# Substitutions in an antibody Fv against an anti-sigma factor antagonist

The target is an anti-sigma factor antagonist from Thermotogota: MGNELFTVKNVKDLWIIKPTGILDLYNSSDFKEKVKNEYINQGKVNLIIDLSSVEYMDSSALGVLVGLQRSCRLNGGTLVLCGLNDNLMRIFQITSLVSVFRIFPNVEDAIKALLEEGKS

The starting Fv, numbered sequentially along its heavy (H:) and light (L:) chains, is: VH: QVQLVQSGAEVKKPGASVKVSCKASGYTFTSYFMHWVRQAPGQGLEWVGWINPYNGNTFYAQKFRGRVTMTRDTSISTAYMELSRLRSDDTAVYYCARLEFIESPPVFLYWGRGTLVTVSS VL: QAVLTQPPSVSGAPGQRVTISCTGSSSNSGGGRAVHWYQQLPGTAPKLLIYGNSNRLSGVPDRFSGSKSGTSASLAITGLQAEDEADYYCQSYDSSGGALVFGGGTQLTVL

Here is the predicted structure of the unmutated complex.
């Protein structure tokens, strides 16, 4: 589980991080630390967080995503989200996080958009 | 209001497959994962896995990987669980259940009545 | 074995108090995650009783109560009645398996 908090795919300079199940107070700090140490601090700073297998997030997990986005931006990269179901999207709307993140319907759309931007 | 209506009992021989259905009503089907939990006779509850009906993504308990397949049909708000290469120890009641987010971790507030699958030679 | 450990059975006479324990590990309830309790009457699906360690679901009698200390959670039933004869399960989330987990269940017999 520590090594199964998420799976990872790589497409060019994009890193797709796909957590599974529940992100909450009890595992979100570990998620943050692994993403920072294994990706952002290693120069892998263009992240897609694929939430398509996440059932629940609490305020701690939401805060972690905001912090990781900031860390990516401070290191010259970007962090986008994809795959939110209606329930997660509602949470992001109520908390006004839809204006904080670029959110794509699915990972394919996120990859396409970011690769197009990187060509310039 | 939330209802989970499951298909009827099944009797199967070892080596066969079974597909159990769970029709949801009273809520937006694609907004909540559907979980499957089984219970062998005289035994405890065993979590099998979930499907995200929004996109079809699944996650299975390790014990069932390679034998279980969960699918859904959003047009009729129905989730399915198929278990293949059945053994006698797969005899159990199979429940579909939906979480409610009143707590972390979430709670199983809504349950189907269960589908008895009997595997006998 | 069950990730959450419960006694296989407990018994009590009508009017008495019984308790059912649920012991986890650091990757689940022992690490601070909440424990929920379910009642399963014979031939029926489980029914939520207590959530978040100690909160009674609406309609659950106040003779049912829950508590949690460290790695161990407890369901208490006071004023035991014949209709309380059932199986009881605790439930939490296990980070190491990435999954919701149940205890092994406790069969309560009313004598």
């Amino acid at each position: 589980m520590g090594n199964e908090l998420f799976t990872v795919k790589n497409v060019k300079d994009l890193w797709i991080i796909k957590p599974t199940g529940i992100l909450d107070l009890y595992n979100s700090s570990d998620f943050k630390e692994k993403v920072k140490n294994e990706y952002i601090n290693q120069g892998k700073v263009n992240l897609i967080i694929d939430l398509s297998s996440v059932e629940y997030m609490d305020s701690s997990a939401l805060g972690v995503l905001v912090g990781l986005q900031r860390s990516c931006r401070l290191n010259g990269g970007t962090l986008v989200l994809c795959g939110l179901n209606d329930n997660l999207m509602r949470i992001f709307q109520i908390t006004s996080l839809v204006s904080v993140f670029r959110i794509f319907p699915n990972v394919e759309d996120a990859i396409k958009a970011l690769l197009e931007e990187g060509k310039s | 209001q939330v209802q989970l209506v499951q298909s009827g009992a099944e009797v199967k021989k070892p080596g066969a497959s079974v597909k159990v259905s769970c029709k949801a009503s009273g809520y937006t089907f694609t907004s909540y994962f559907m979980h499957w939990v089984r219970q062998a006779p005289g035994q405890g509850l065993e979590w099998v896995g979930w499907i995200n009906p929004y996109n079809g993504n699944t996650f299975y308990a390790q014990k069932f990987r390679g034998r279980v397949t969960m699918t859904r049909d959003t047009s009729i708000s129905t989730a399915y669980m198929e278990l293949s290469r059945l053994r006698s120890d797969d005899t159990a009641v199979y429940y579909c259940a939906r979480l409610e987010f009143i707590e972390s971790p979430p709670v199983f507030l809504y349950w189907g009545r269960g589908t008895l699958v009997t595997v006998s030679s | 074995q069950a990730v959450l450990t419960q006694p296989p059975s407990v018994s009590g006479a009508p009017g008495q108090r019984v308790t059912i324990s649920c012991t986890g590990s650091s990757s689940n309830s022992g690490g601070g995650r909440a424990v929920h309790w379910y009642q399963q009457l014979p031939g029926t699906a489980p029914k939520l009783l207590i959530y978040g360690n100690s909160n009674r679901l609406s309609g659950v009698p106040d003779r049912f109560s829950g508590s949690k200390s460290g790695t161990s959670a407890s369901l208490a039933i006071t004023g035991l009645q014949a209709e309380d004869e059932a199986d009881y399960y605790c439930q939490s989330y296990d980070s190491s398996g990435g999954a919701l987990v149940f205890g092994g269940g406790t069969q309560l017999t009313v004598l």

Every structure and every effect on binding described here is a computational prediction, not a measurement.

## Around CDR-H2

H:Trp50 rests against target Thr20 and Ser53. Does H:Trp50Thr favour or disfavour binding?

It is predicted to disfavour binding strongly, so the starting design remains the reference, the best design so far. The variant cannot be placed reliably on the target. Threonine is probably too small to span the two target loops that the indole ring covers.

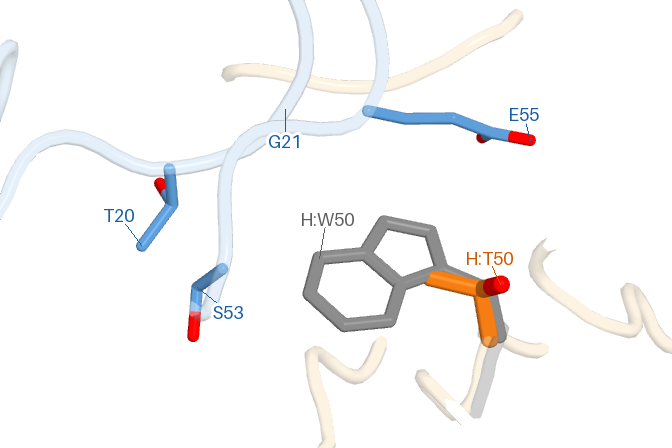
H:Trp50Thr near target Thr20, Gly21, Ser53 and Glu55, with the old side chain gray, the new one orange and target residues blue. Throughout, dashed lines are the polar contacts of just the one model drawn; the text follows the consensus of the predictions, so the two can differ.

H:Tyr54 lies against target Asn85. Would the H:Tyr54Ser variant be preferred over the reference?

Yes, it is predicted to bind better and becomes the reference. Serine makes no lasting contact with the target, so no new interaction at this position explains the gain. A bulky ring may simply fit poorly beside this polar patch.

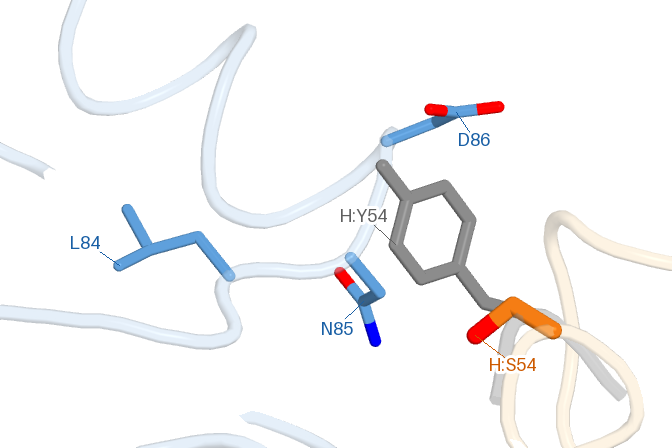
H:Tyr54Ser beside target Leu84, Asn85 and Asp86.

H:Asn57 hydrogen-bonds to target Ser52, including its backbone, and to Ser53, while H:Phe59 covers target Thr20. Might a variant combining H:Asn57Asp and H:Phe59Ile bind more poorly?

Yes, much poorer binding is expected, and the reference stands. The aspartate keeps bonds to both serines and forms a salt bridge with target Lys18, and H:Ser31 gains packing against target Asp86. However, both H:Asp57 and H:Asn55 lose hold of the Ser52 backbone, and the isoleucine only grazes Thr20. These losses plausibly outweigh the new charge pair, though the two substitutions cannot be judged separately.

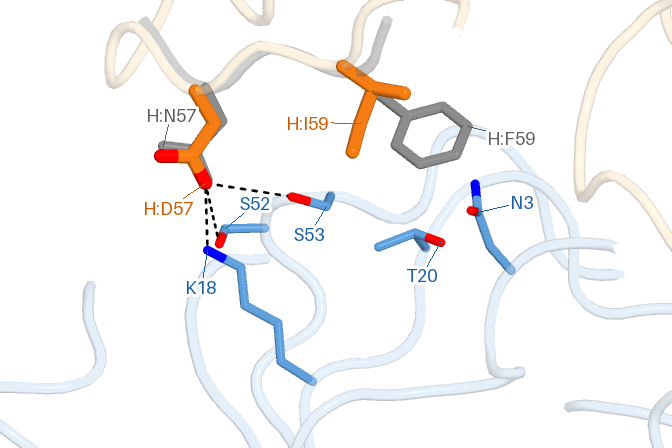
H:Asn57Asp and H:Phe59Ile with target Asn3, Lys18, Thr20, Ser52 and Ser53.

H:Asn52 also bonds to the target's Ser52 backbone. L:Arg33 forms a salt bridge with target Asp24 and leans on Tyr26. Does pairing H:Asn52Leu with L:Arg33Thr favour or disfavour binding?

The pair heavily disfavours modelled binding and is dropped. No dependable bound arrangement emerges. Leucine's side chain cannot hydrogen-bond and threonine has no positive charge, so either change, or both, could be responsible.

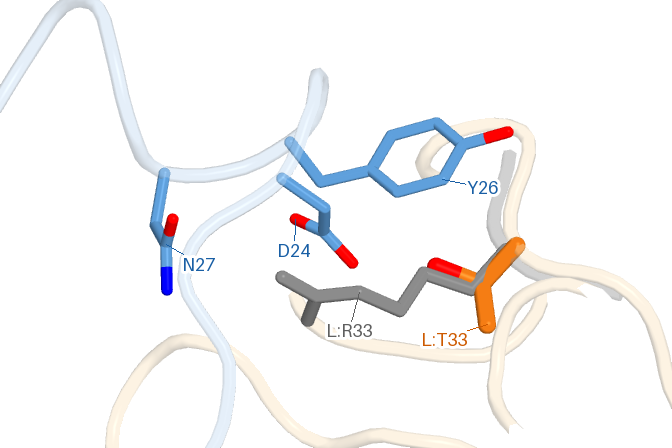
L:Arg33Thr with target Asp24, Tyr26 and Asn27.

## Around CDR-H1 and CDR-L1

In the reference, H:Ser31 hydrogen-bonds to target Asp86, and L:Arg33 engages target Asp24 and Tyr26. Would a variant with H:Ser31Arg and L:Arg33Asn be preferred?

No, the reference is predicted to bind far better and is kept. The variant's position on the target is uncertain. This variant and the previous one both remove L:Arg33, which suggests that its salt bridge matters, but neither tests that loss alone.

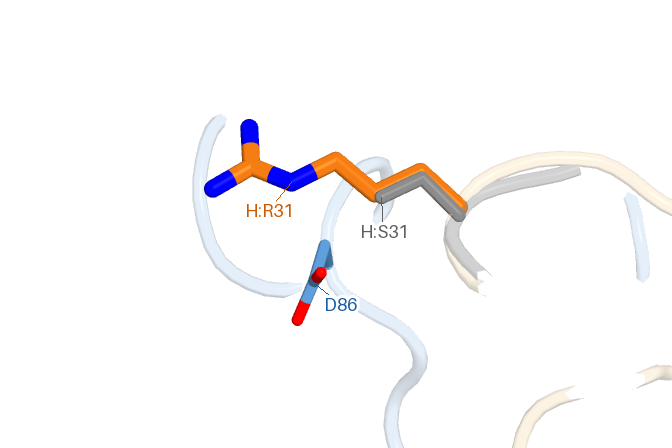
H:Ser31Arg near target Asp86, with the variant laid onto the earlier design's pose.

L:Gly31 just brushes target Tyr26, and L:Ala99, in CDR-L3, has no persistent target contact. Might L:Gly31Asn with L:Ala99Ser be expected to weaken binding?

No, predicted binding is similar, and the pair is not carried forward. The asparagine still only brushes Tyr26, and the serine finds no regular partner. The added polar groups seem to contribute little at the margin of the site.

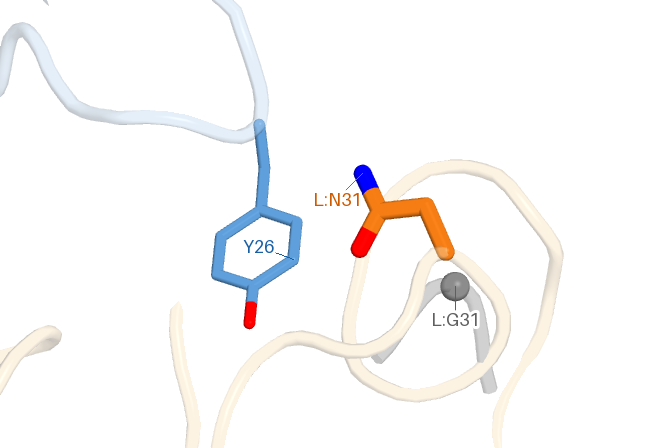
L:Gly31Asn beside target Tyr26.

H:His35 sits against target Glu55 and hydrogen-bonds to it. Does H:His35Asn help or hinder binding?

It is predicted to hinder binding severely, so histidine stays. The variant yields no trustworthy model of the complex. Asparagine can also donate a hydrogen bond, but it is shorter and may neither reach the carboxylate nor replace the ring's packing.

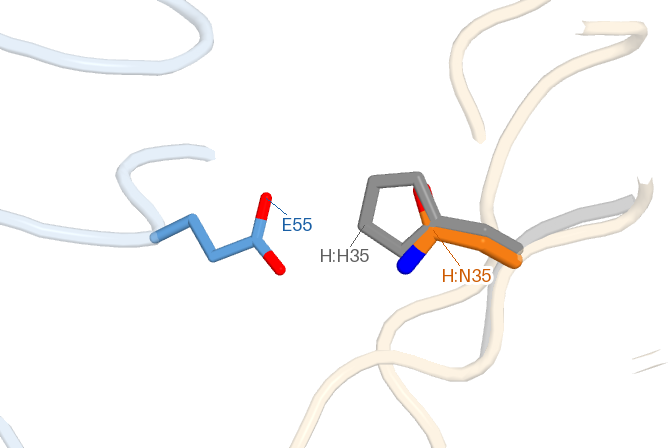
H:His35Asn with target Glu55.

H:Ser31 bonds to Asp86, which lies in a target helix. Would H:Ser31His alone be preferred over the reference?

No, the reference has better computed binding and is retained. Histidine keeps the hydrogen bond, packs against Asp86 and bonds through its backbone to target Asn87, but H:Phe101 loses its packing against Asn87. The larger residue may shift how this helix meets CDR-H3, at a cost that its own contacts do not repay.

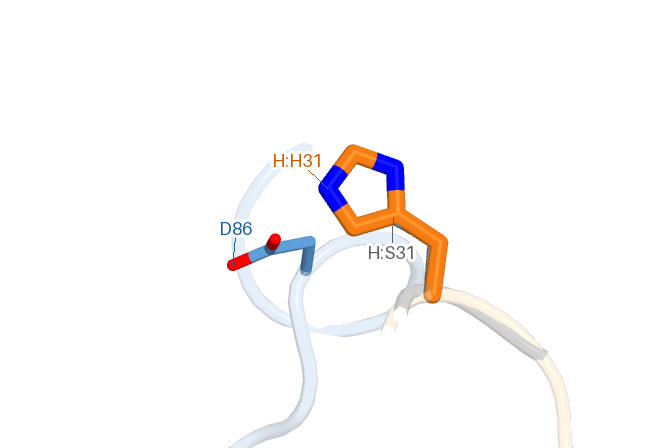
H:Ser31His beside target Asp86.

H:Phe33 lies across target Ser53, Val54 and Glu55. Might the H:Phe33Arg variant bind more poorly?

Yes, far poorer binding is expected, and phenylalanine is kept. No convincing placement on the target is found. Although arginine could in principle pair with Glu55, a flexible, charged side chain is probably a poor replacement for a flat ring against this loop.

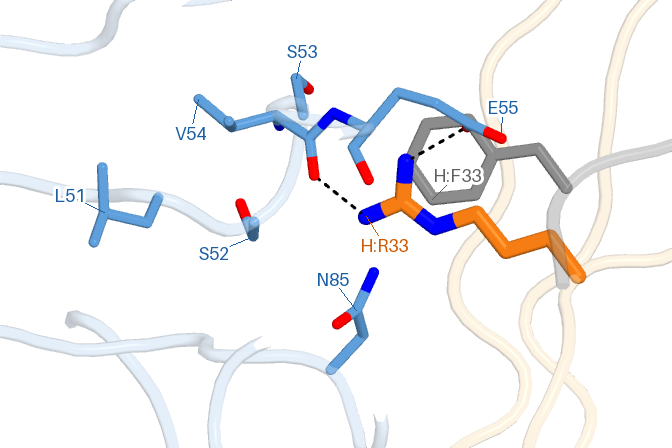
H:Phe33Arg with the target stretch from Leu51 to Glu55 and target Asn85.

L:Ala34 has no regular contact with the target. Does L:Ala34Pro favour or disfavour binding?

It favours predicted binding, and this variant becomes the reference. Proline packs against target Tyr26. Its ring offers a nonpolar surface that suits an aromatic partner, and its restricted backbone may also steady the neighbouring L:Arg33.

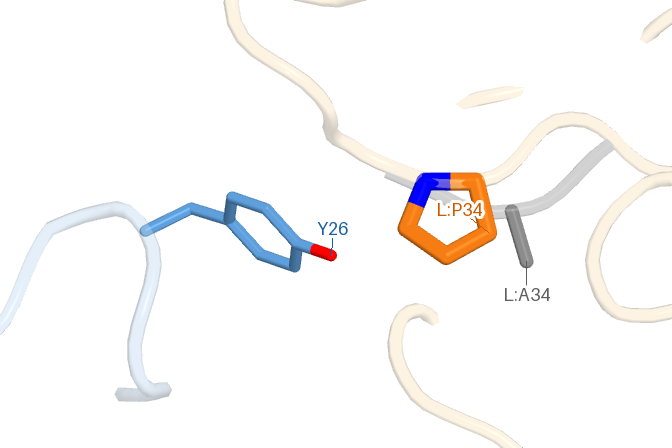
L:Ala34Pro beside target Tyr26.

## CDR-H3 and the light-chain loops

H:Ser104 hydrogen-bonds to target Asp24 and touches Tyr56. Would the H:Ser104Ala variant be preferred for engaging the target?

No, neither it nor the reference is predicted to bind better, so serine stays. Alanine keeps the Tyr56 packing but loses the Asp24 bond. Elsewhere, the L:Ser96 backbone bonds to target Asn27, and the L:Gly97 backbone replaces L:Tyr93 in bonding to the backbone of target Ile22. The serine hydroxyl may be dispensable, or these shifts may compensate for its loss.

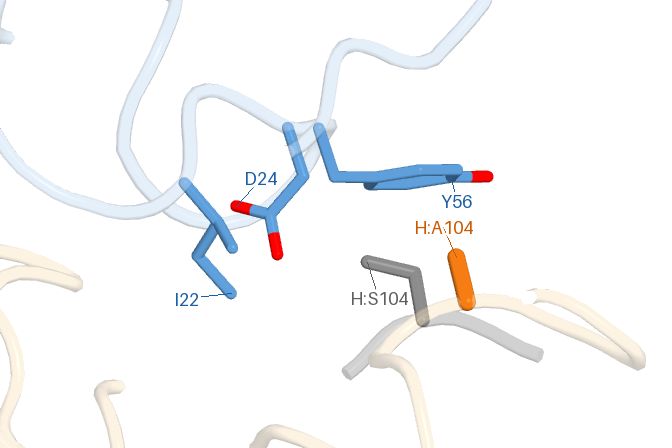
H:Ser104Ala with target Ile22, Asp24 and Tyr56.

Neither L:Leu57 in CDR-L2 nor L:Leu100 in CDR-L3 touches the target consistently. Might L:Leu57His together with L:Leu100Gln be expected to bind more poorly?

No, better binding is predicted, and both substitutions enter the reference. The histidine has no stable target contact, and the glutamine only skims target Ile22. These contacts do not explain the gain, and neither substitution can be credited alone.

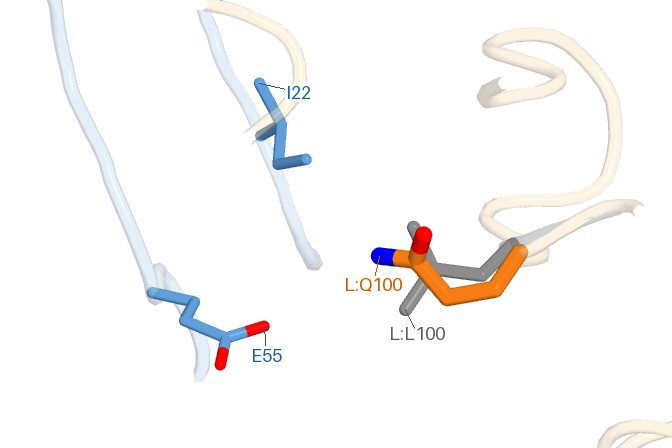
L:Leu100Gln with target Ile22 and Glu55.

L:Ser95 rests against target Asn27 and hydrogen-bonds to it. Does L:Ser95Arg favour or disfavour binding?

It does neither in the prediction, and the reference is unchanged. Arginine makes only glancing contact with Asn27. As in the H:Ser104Ala variant, the L:Ser96 backbone picks up Asn27, and L:Gly97 takes over from L:Tyr93 in bonding to the target's Ile22 backbone. This rearrangement may offset the lost serine bond.

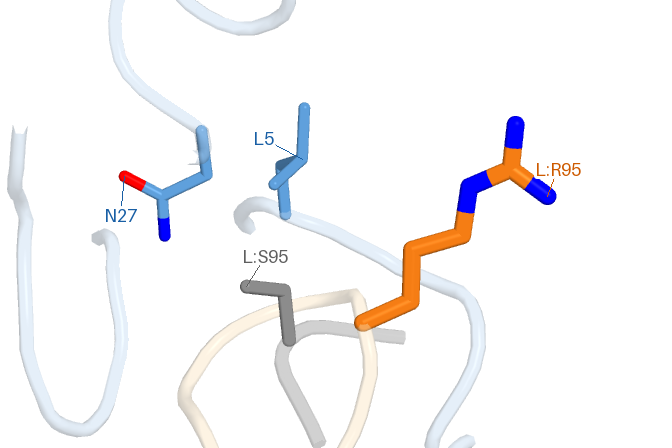
L:Ser95Arg with target Leu5 and Asn27.

L:Ser29, in CDR-L1, makes no sustained target contact. Would the L:Ser29His variant be preferred?

No, the two are expected to bind about equally, so the substitution is not kept. Histidine finds no steady partner either, probably because the position lies too far from the target.

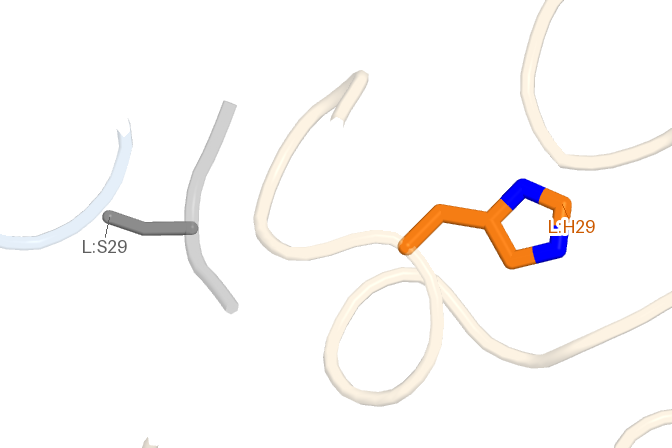
L:Ser29His, with the old binder laid onto the new pose and no target residue close enough to be drawn.

## The whole interface

The best design overall carries H:Tyr54Ser, L:Ala34Pro, L:Leu57His and L:Leu100Gln. It is predicted to bind far better than the starting Fv, and its interface is modelled with confidence.

Its sequence is: VH: QVQLVQSGAEVKKPGASVKVSCKASGYTFTSYFMHWVRQAPGQGLEWVGWINPSNGNTFYAQKFRGRVTMTRDTSISTAYMELSRLRSDDTAVYYCARLEFIESPPVFLYWGRGTLVTVSS VL: QAVLTQPPSVSGAPGQRVTISCTGSSSNSGGGRPVHWYQQLPGTAPKLLIYGNSNRHSGVPDRFSGSKSGTSASLAITGLQAEDEADYYCQSYDSSGGAQVFGGGTQLTVL

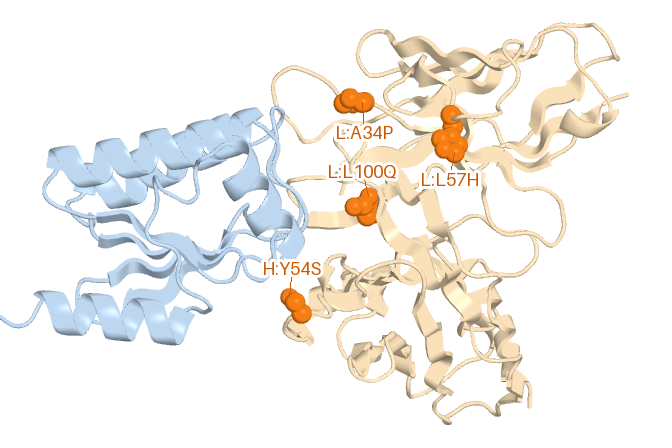
The final complex, with the target pale blue, the binder pale orange and the side chains that differ from the start as orange spheres.

Against the target loop from Ser52 to Tyr56, the predictions favour aromatic rings at H:33 and H:50, with histidine at H:35 to bond to Glu55. Each is supported by a single substitution. H:Leu99, H:Phe101 and H:Pro106 add nonpolar packing along this loop, but are untested.

Paired substitutions give less certain support for asparagines at H:52 and H:57 facing the target's Ser52 backbone, phenylalanine at H:59 over target Thr20, and arginine at L:33 opposite target Asp24.

Around this core, the predictions favour proline at L:34 against target Tyr26, a small serine over tyrosine at H:54, and the polar pair L:His57 and L:Gln100 over two leucines. They tolerate the changes tried at H:104, L:29, L:31, L:95 and L:99. They argue against shrinking the central rings or swapping one for a charged side chain, against histidine at H:31, and against adding contacts at the expense of existing packing and backbone hydrogen bonds.